Researcher: The target is a DUF4258 domain-containing protein from a Chloroflexota bacterium: MELDYSDHALFRMRRRLISAESVEAVVDAPGLRVPDRNDPTIERFFGRYSLDDDRVLRVAVNTTASPWRIVTVFFDHRMRGRL

The starting design is an 89-residue minibinder: GKEYLKKIKRKLEDLGEKGEAEEAWRFLMENAAEIRRHIKELAEETDNDDLVEDFRHFVKVLSSVTPSSGMMEIFVEDFIDLLYEVLYQ

Where do they meet?

Modeller: All structures and binding effects here are computed, not measured. The target offers a helical stretch bearing His8, Phe11, Arg12, Arg15 and Arg16, strands bearing Ile42, Arg58, Val71, Thr72 and Phe74, and His77 just beyond.

The binder answers mainly with its third and fourth helices. Its Asp50, Asp54, Glu77, Asp78, Asp81 and Glu85 pair with the arginines, while its His57, Phe58, Val61 and Phe75 gather around the target's His8. Each step substitutes binder residues in the incumbent, the best design so far.

Researcher: Are D54N, Y84Q and E85S together harmful or helpful?

Modeller: Harmful, the prediction says. Asp54 and Glu85 form salt bridges with the target's Arg15, Arg12 and Arg16, and Tyr84 rests against its His77. The variant has no reliable pose to inspect. Removing two negative charges opposite arginines may be costly, but the three effects cannot be separated.

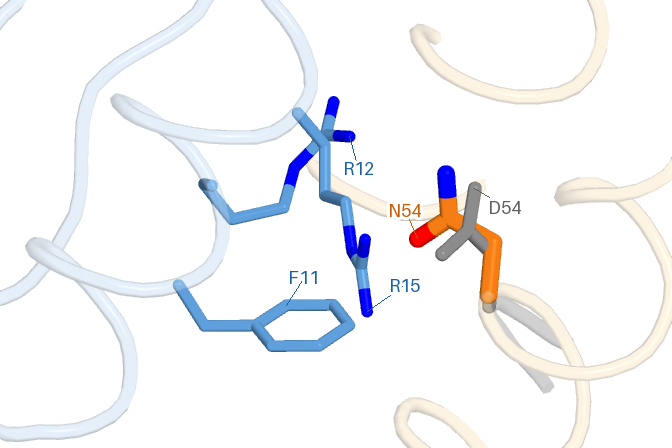
D54N near the target's Phe11, Arg12 and Arg15, with the old side chain gray, the new one orange and target residues blue. The close-ups each come from a single predicted structure, whose polar contacts are dashed; the text goes by what most predictions agree on, which may be fewer bonds.

Researcher: What do I74M, F75W and E85T do to binding?

Modeller: They weaken predicted binding greatly. In the incumbent, Ile74 lies against the target's Ile42, and Phe75 against its His8 and Val71. Reshaping both might spoil that fit while threonine gives up Glu85's charge, though the variant's placement is too uncertain to tell.

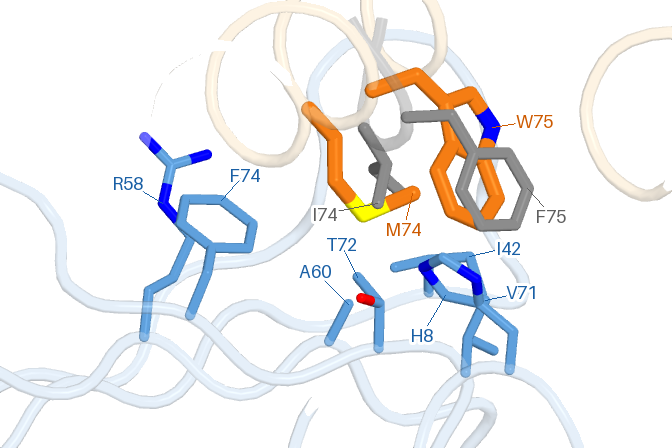
I74M and F75W with the target's His8, Ile42, Val71 and Phe74.

Researcher: After E73D, I74G and L82I, does the binder bind more or less avidly?

Modeller: Much less avidly, the model suggests, and it finds no convincing pose. Glu73 hydrogen-bonds to the target's Asn38, and Leu82 only grazes its Arg12. Glycine removes the side chain that covers the target's Ile42 and tends to destabilize helices, making it a plausible but unproven culprit.

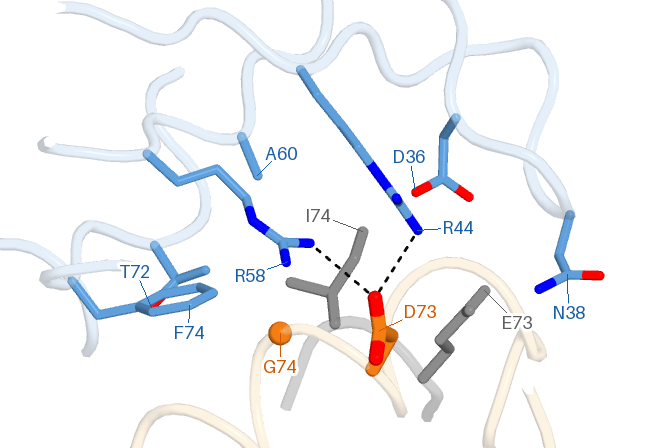
E73D and I74G near the target's Asp36, Asn38, Arg44 and Arg58.

Researcher: Predict which way F75Q, E77I and E85Y shift affinity.

Modeller: Downward; predicted affinity drops steeply. A polar side chain replaces the ring against the target's His8 and Val71, and two glutamates that pair with its Arg58, Arg12 and Arg16 become uncharged. Any of these could matter, and the new contacts are unresolved.

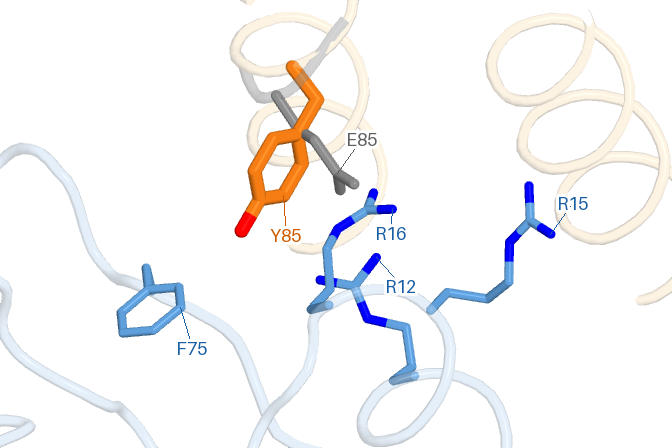
E85Y beside the target's Arg12, Arg15 and Arg16.

Researcher: Does a variant with F58I, D78N and Y84F retain, exceed or fall short of the incumbent's binding?

Modeller: It falls far short in the prediction, with no dependable pose. Asp78 hydrogen-bonds to the target's His8 and Thr72 and forms a salt bridge with its Arg12. Asparagine keeps the shape but loses the charge. However, Phe58's ring against His8 and Arg12 also goes, as does Tyr84's hydroxyl.

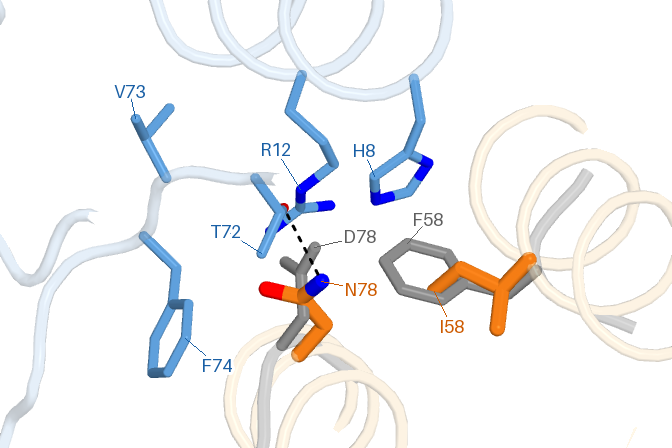
D78N and F58I with the target's His8, Arg12, Thr72 and Phe74.

Researcher: Is binding worse or better with D54E, D78A and D81N?

Modeller: Worse, as modelled. Position 54 stays acidic, but Asp78 and Asp81 both lose the charges they present to the target's Arg12, and Asp81 its pairing with Arg16 too. That seems a likely cost, although no trustworthy pose confirms it.

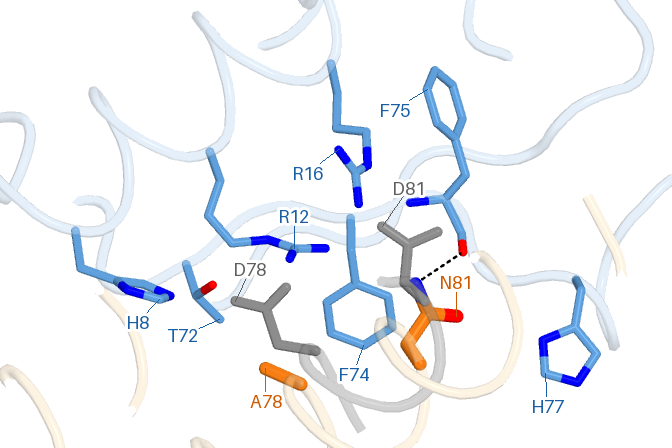
D81N and D78A among the target's His8, Arg12, Arg16, Thr72 and His77.

Researcher: Is the combination of G19E, D54K and Y84T harmful or helpful?

Modeller: Very harmful, by prediction. Gly19 sits in a binder loop with no lasting target contact. Lysine puts a positive charge where Asp54 pairs with the target's Arg15, and threonine removes the ring against its His77. Repulsion is a reasonable guess, but the variant cannot be placed with confidence.

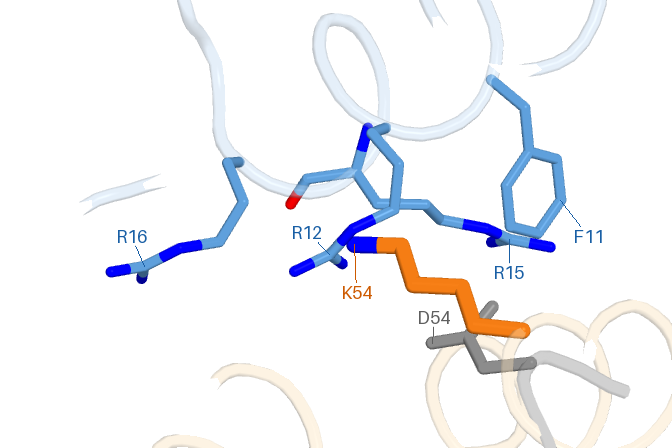
D54K laid onto the incumbent's pose, near the target's Phe11, Arg12, Arg15 and Arg16.

Researcher: What does L82Q do to binding?

Modeller: Nothing notable; predicted binding holds steady. Leu82, on the fourth helix, hardly reaches the target's Arg12, whereas glutamine hydrogen-bonds to it. A peripheral hydrogen bond may gain little over bonding to water. The starting design remains the incumbent.

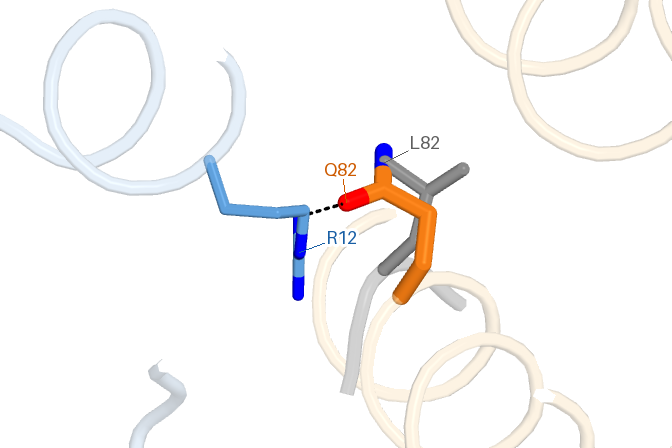
L82Q beside the target's Arg12.

Researcher: After Y84A, does the binder bind more or less avidly?

Modeller: Less avidly, going by the model. Tyr84 lies against the target's His77, and alanine keeps no consistent contact. As this substitution comes alone, it suggests that a sizeable side chain near the end of the fourth helix contributes useful packing.

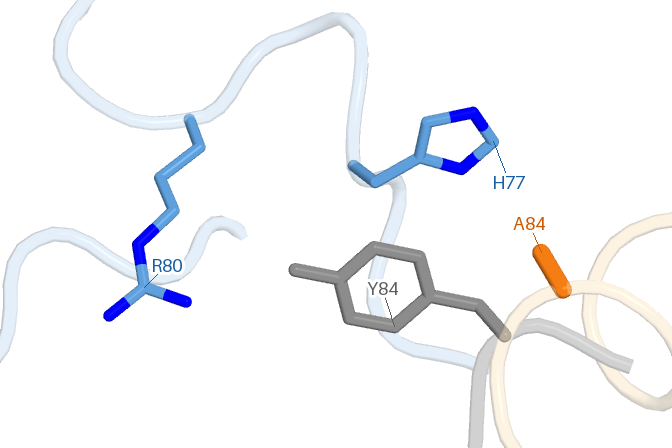
Y84A near the target's His77 and Arg80.

Researcher: Which way do G70L, E77R and D78T shift affinity?

Modeller: Sharply downward, it is predicted. Leucine adds bulk where Gly70 skims the target's loop at Asp36, Asn38 and Asp39. Arginine reverses the charge facing the target's Arg58, and threonine removes Asp78's charge beside its Arg12. With no credible pose, the blame cannot be divided.

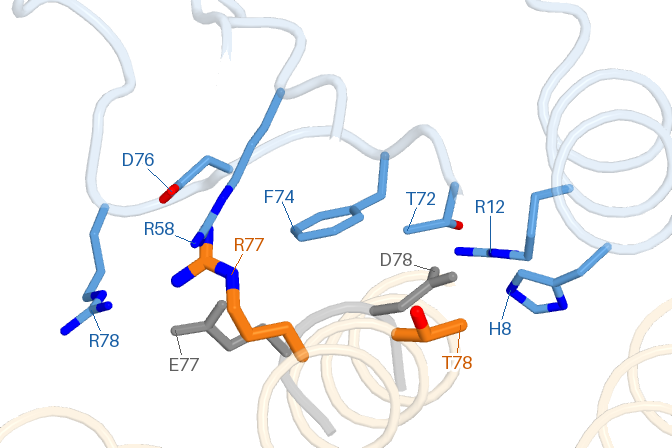
D78T and E77R laid onto the incumbent's pose, with the target's His8, Arg12, Arg58 and Thr72.

Researcher: Does the D81E variant retain, exceed or fall short of the incumbent's binding?

Modeller: It far exceeds it in the prediction and becomes the incumbent. Asp81 bridges to the target's Arg12 and Arg16 while touching its Phe74 and hydrogen-bonding to its His77. Glutamate gives up those salt bridges, keeps the other contacts, and adds packing on the target's Phe75 and His77 plus a hydrogen bond to the His77 backbone.

A closer fit to this stretch apparently outweighs the lost bridges, the nearby negative charge of the target's Asp76, and the binder's Phe58 slipping off Arg12.

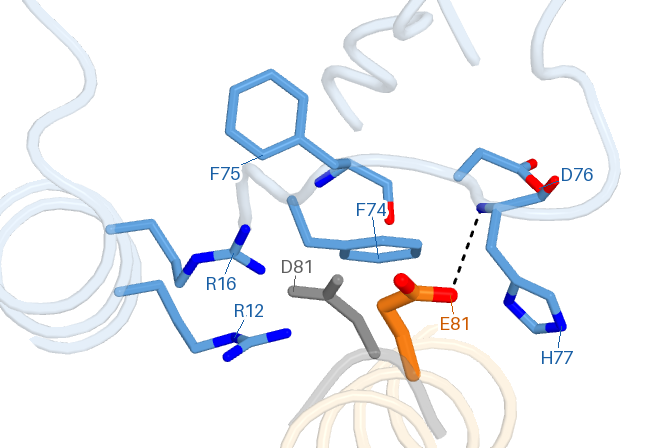
D81E with the target's Arg12, Arg16, Phe74, Phe75, Asp76 and His77.

Researcher: Is binding worse or better with D49P, S63N and L82W?

Modeller: Better, as computed, so all three join Glu81 in the incumbent. Positions 49, in a loop, and 63, on the third helix, have no regular target contact before or after. Trp82, like leucine, only brushes the target's Arg12.

Elsewhere, the binder's Phe58 regains Arg12, while its Ser68 and Glu73 lose links to the target's Asp39 and Arg44. These contacts do not explain the gain, and no one substitution can take credit.

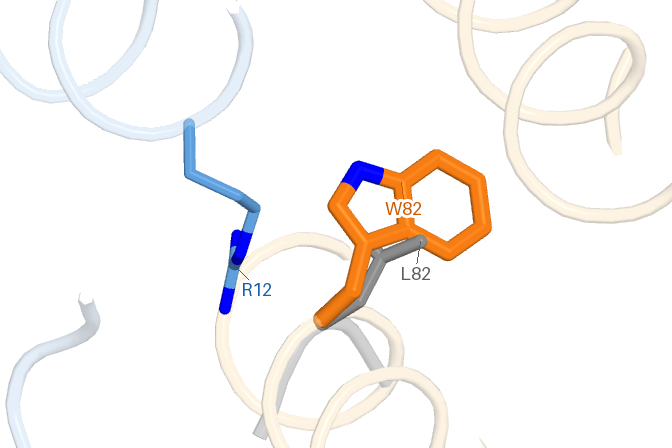
L82W beside the target's Arg12.

Researcher: Is D78A harmful or helpful?

Modeller: Severely harmful, according to the model. Alanine still touches the target's Phe74, but loses the hydrogen bonds to His8 and Thr72 and the salt bridge to Arg12. A new bridge from the binder's Glu53 to the target's Arg15 does not compensate. Asp78 appears to be an anchor, tying the target's helix and strand to a single side chain.

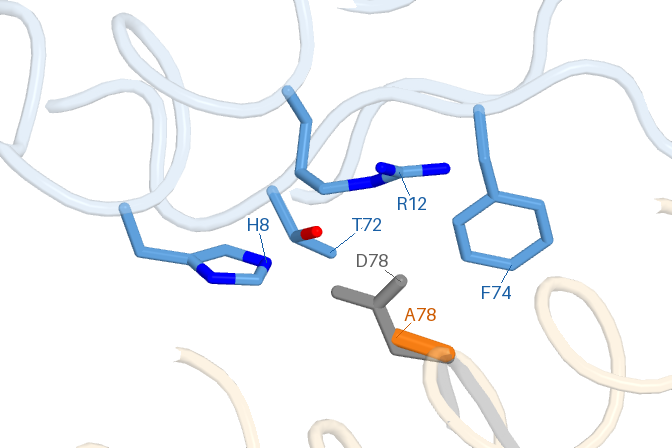
D78A among the target's His8, Arg12, Thr72 and Phe74.

Researcher: What does D54W do to binding?

Modeller: It weakens predicted binding substantially. Tryptophan keeps the third helix's packing against the target's Phe11 and Arg15 and also reaches Arg12, but the salt bridge to Arg15 disappears. The binder's Phe58 loses Arg12, although its Asp78 gains a backbone hydrogen bond with that arginine. I infer that a compact acid suits this spot better than a bulky ring.

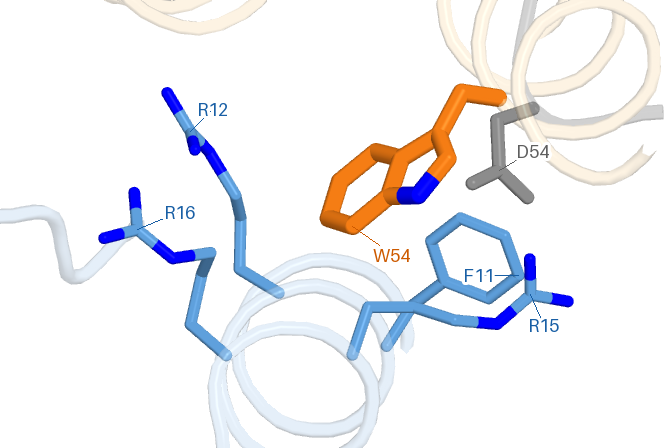
D54W with the target's Phe11, Arg12, Arg15 and Arg16.

Researcher: After F75Y, does the binder bind more or less avidly?

Modeller: Apparently neither; modelled binding looks unchanged. Tyrosine sits against the target's His8 and Val71 just as phenylalanine does. The shared ring probably does the work, and the hydroxyl finds no new partner. The incumbent keeps Phe75.

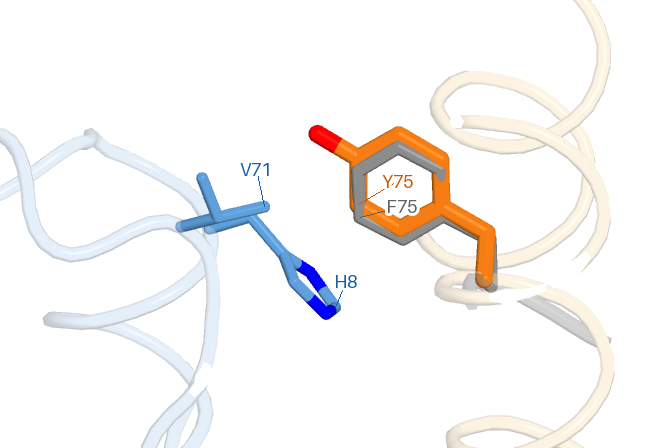
F75Y beside the target's His8 and Val71.

Researcher: Predict the direction in which E17D, D78A and E81N shift affinity.

Modeller: Downward; a large drop is expected. On the first helix, Asp17 gains a salt bridge to the target's Arg78. Asn81 keeps the bond to the target's His77 backbone but touches fewer neighbours. Ala78 again loses the links to His8, Thr72 and Arg12, and new bridges from the binder's Glu53 and Asp54 do not rescue it. D78A alone is costly enough to be the likely cause.

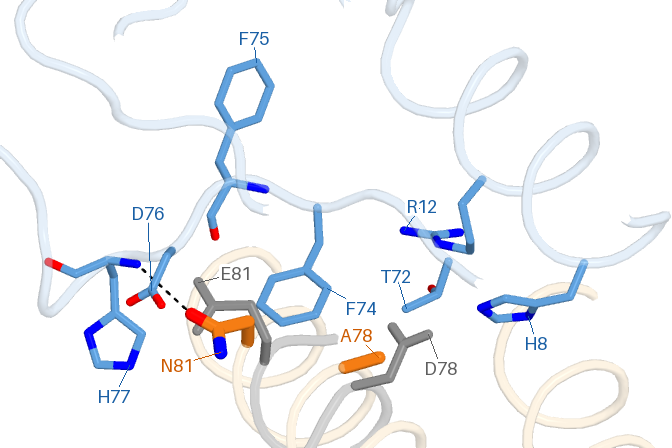
E81N and D78A with the target's His8, Arg12, Thr72, Phe74 and His77.

Researcher: Does a variant with D50G, D78A and E81N retain, exceed or fall short of the incumbent's binding?

Modeller: It falls well short, as predicted by the model. Glycine nearly abandons Asp50's contact with the target's Arg15. Asn81 leaves the target's His77 and hydrogen-bonds to its Arg12 and Phe75 backbone instead. Ala78 retains only Phe74, so the missing anchor probably dominates and obscures the other two effects.

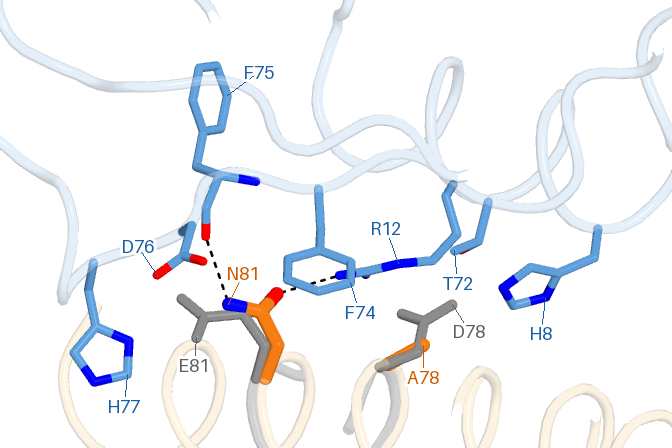
E81N and D78A near the target's Arg12, Thr72, Phe74, Phe75 and His77.

Researcher: Is binding worse or better with E17D, L51Y and E81N?

Modeller: Neither; the prediction is about level, and the incumbent stays. Asp17 bridges to the target's Arg78, the binder's Glu53 picks up Arg15, and position 51 stays clear of the target. Asn81 touches Phe74 and keeps both hydrogen bonds to His77.

With Asp78 present, then, E17D and E81N are tolerated in this combination. Those bonds to His77 may matter more at position 81 than charge or length, though the new bridges could mask a loss.

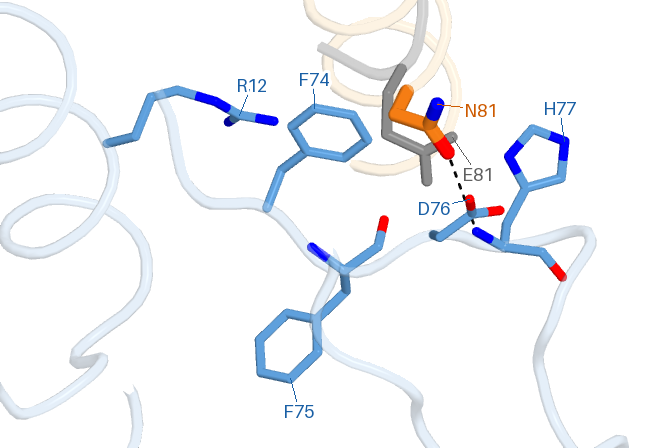
E81N with the target's Arg12, Phe74, Phe75, Asp76 and His77.

Researcher: Which design is best overall?

Modeller: The one carrying D49P, S63N, D81E and L82W: GKEYLKKIKRKLEDLGEKGEAEEAWRFLMENAAEIRRHIKELAEETDNPDLVEDFRHFVKVLNSVTPSSGMMEIFVEDFIEWLYEVLYQ

Its predicted binding is far better than the starting design's, and its interface is modelled with confidence.

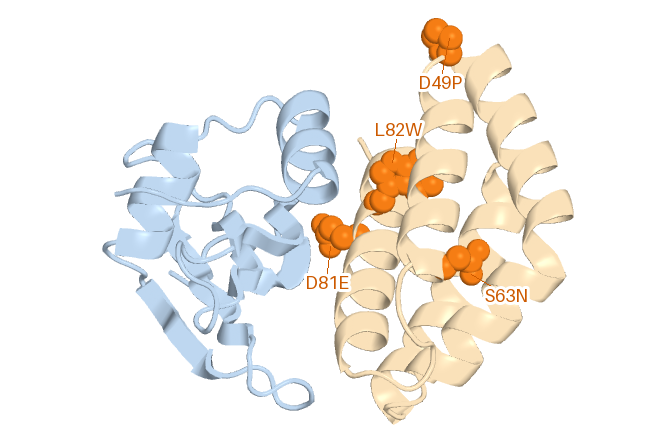
The whole final complex, with the target pale blue, the binder pale orange and side chains that differ from the start as orange spheres.

Researcher: What does this target want from a binder?

Modeller: The predictions favor acids placed precisely against its arginine-rich face. The clearest are binder Asp78, linking the target's His8, Thr72 and Arg12, and Asp54, pairing with its Arg15. Binder Glu77 and Glu85 also meet arginines, though neither is tested alone.

At binder position 81, they favor a polar side chain that hydrogen-bonds to the target's His77, backbone included; glutamate clearly beats aspartate. They also favor Tyr84 against His77, and either phenylalanine or tyrosine at 75 against the target's His8 and Val71. Binder Phe58 and Ile74 supply further packing, with less direct evidence, while position 82 looks permissive.

They disfavor trimming Asp78 or Tyr84 to alanine and putting tryptophan at 54. Positive charges facing the arginines look risky, though they appear only alongside other substitutions. Extra contacts elsewhere do not, in these models, make up for losing Asp78.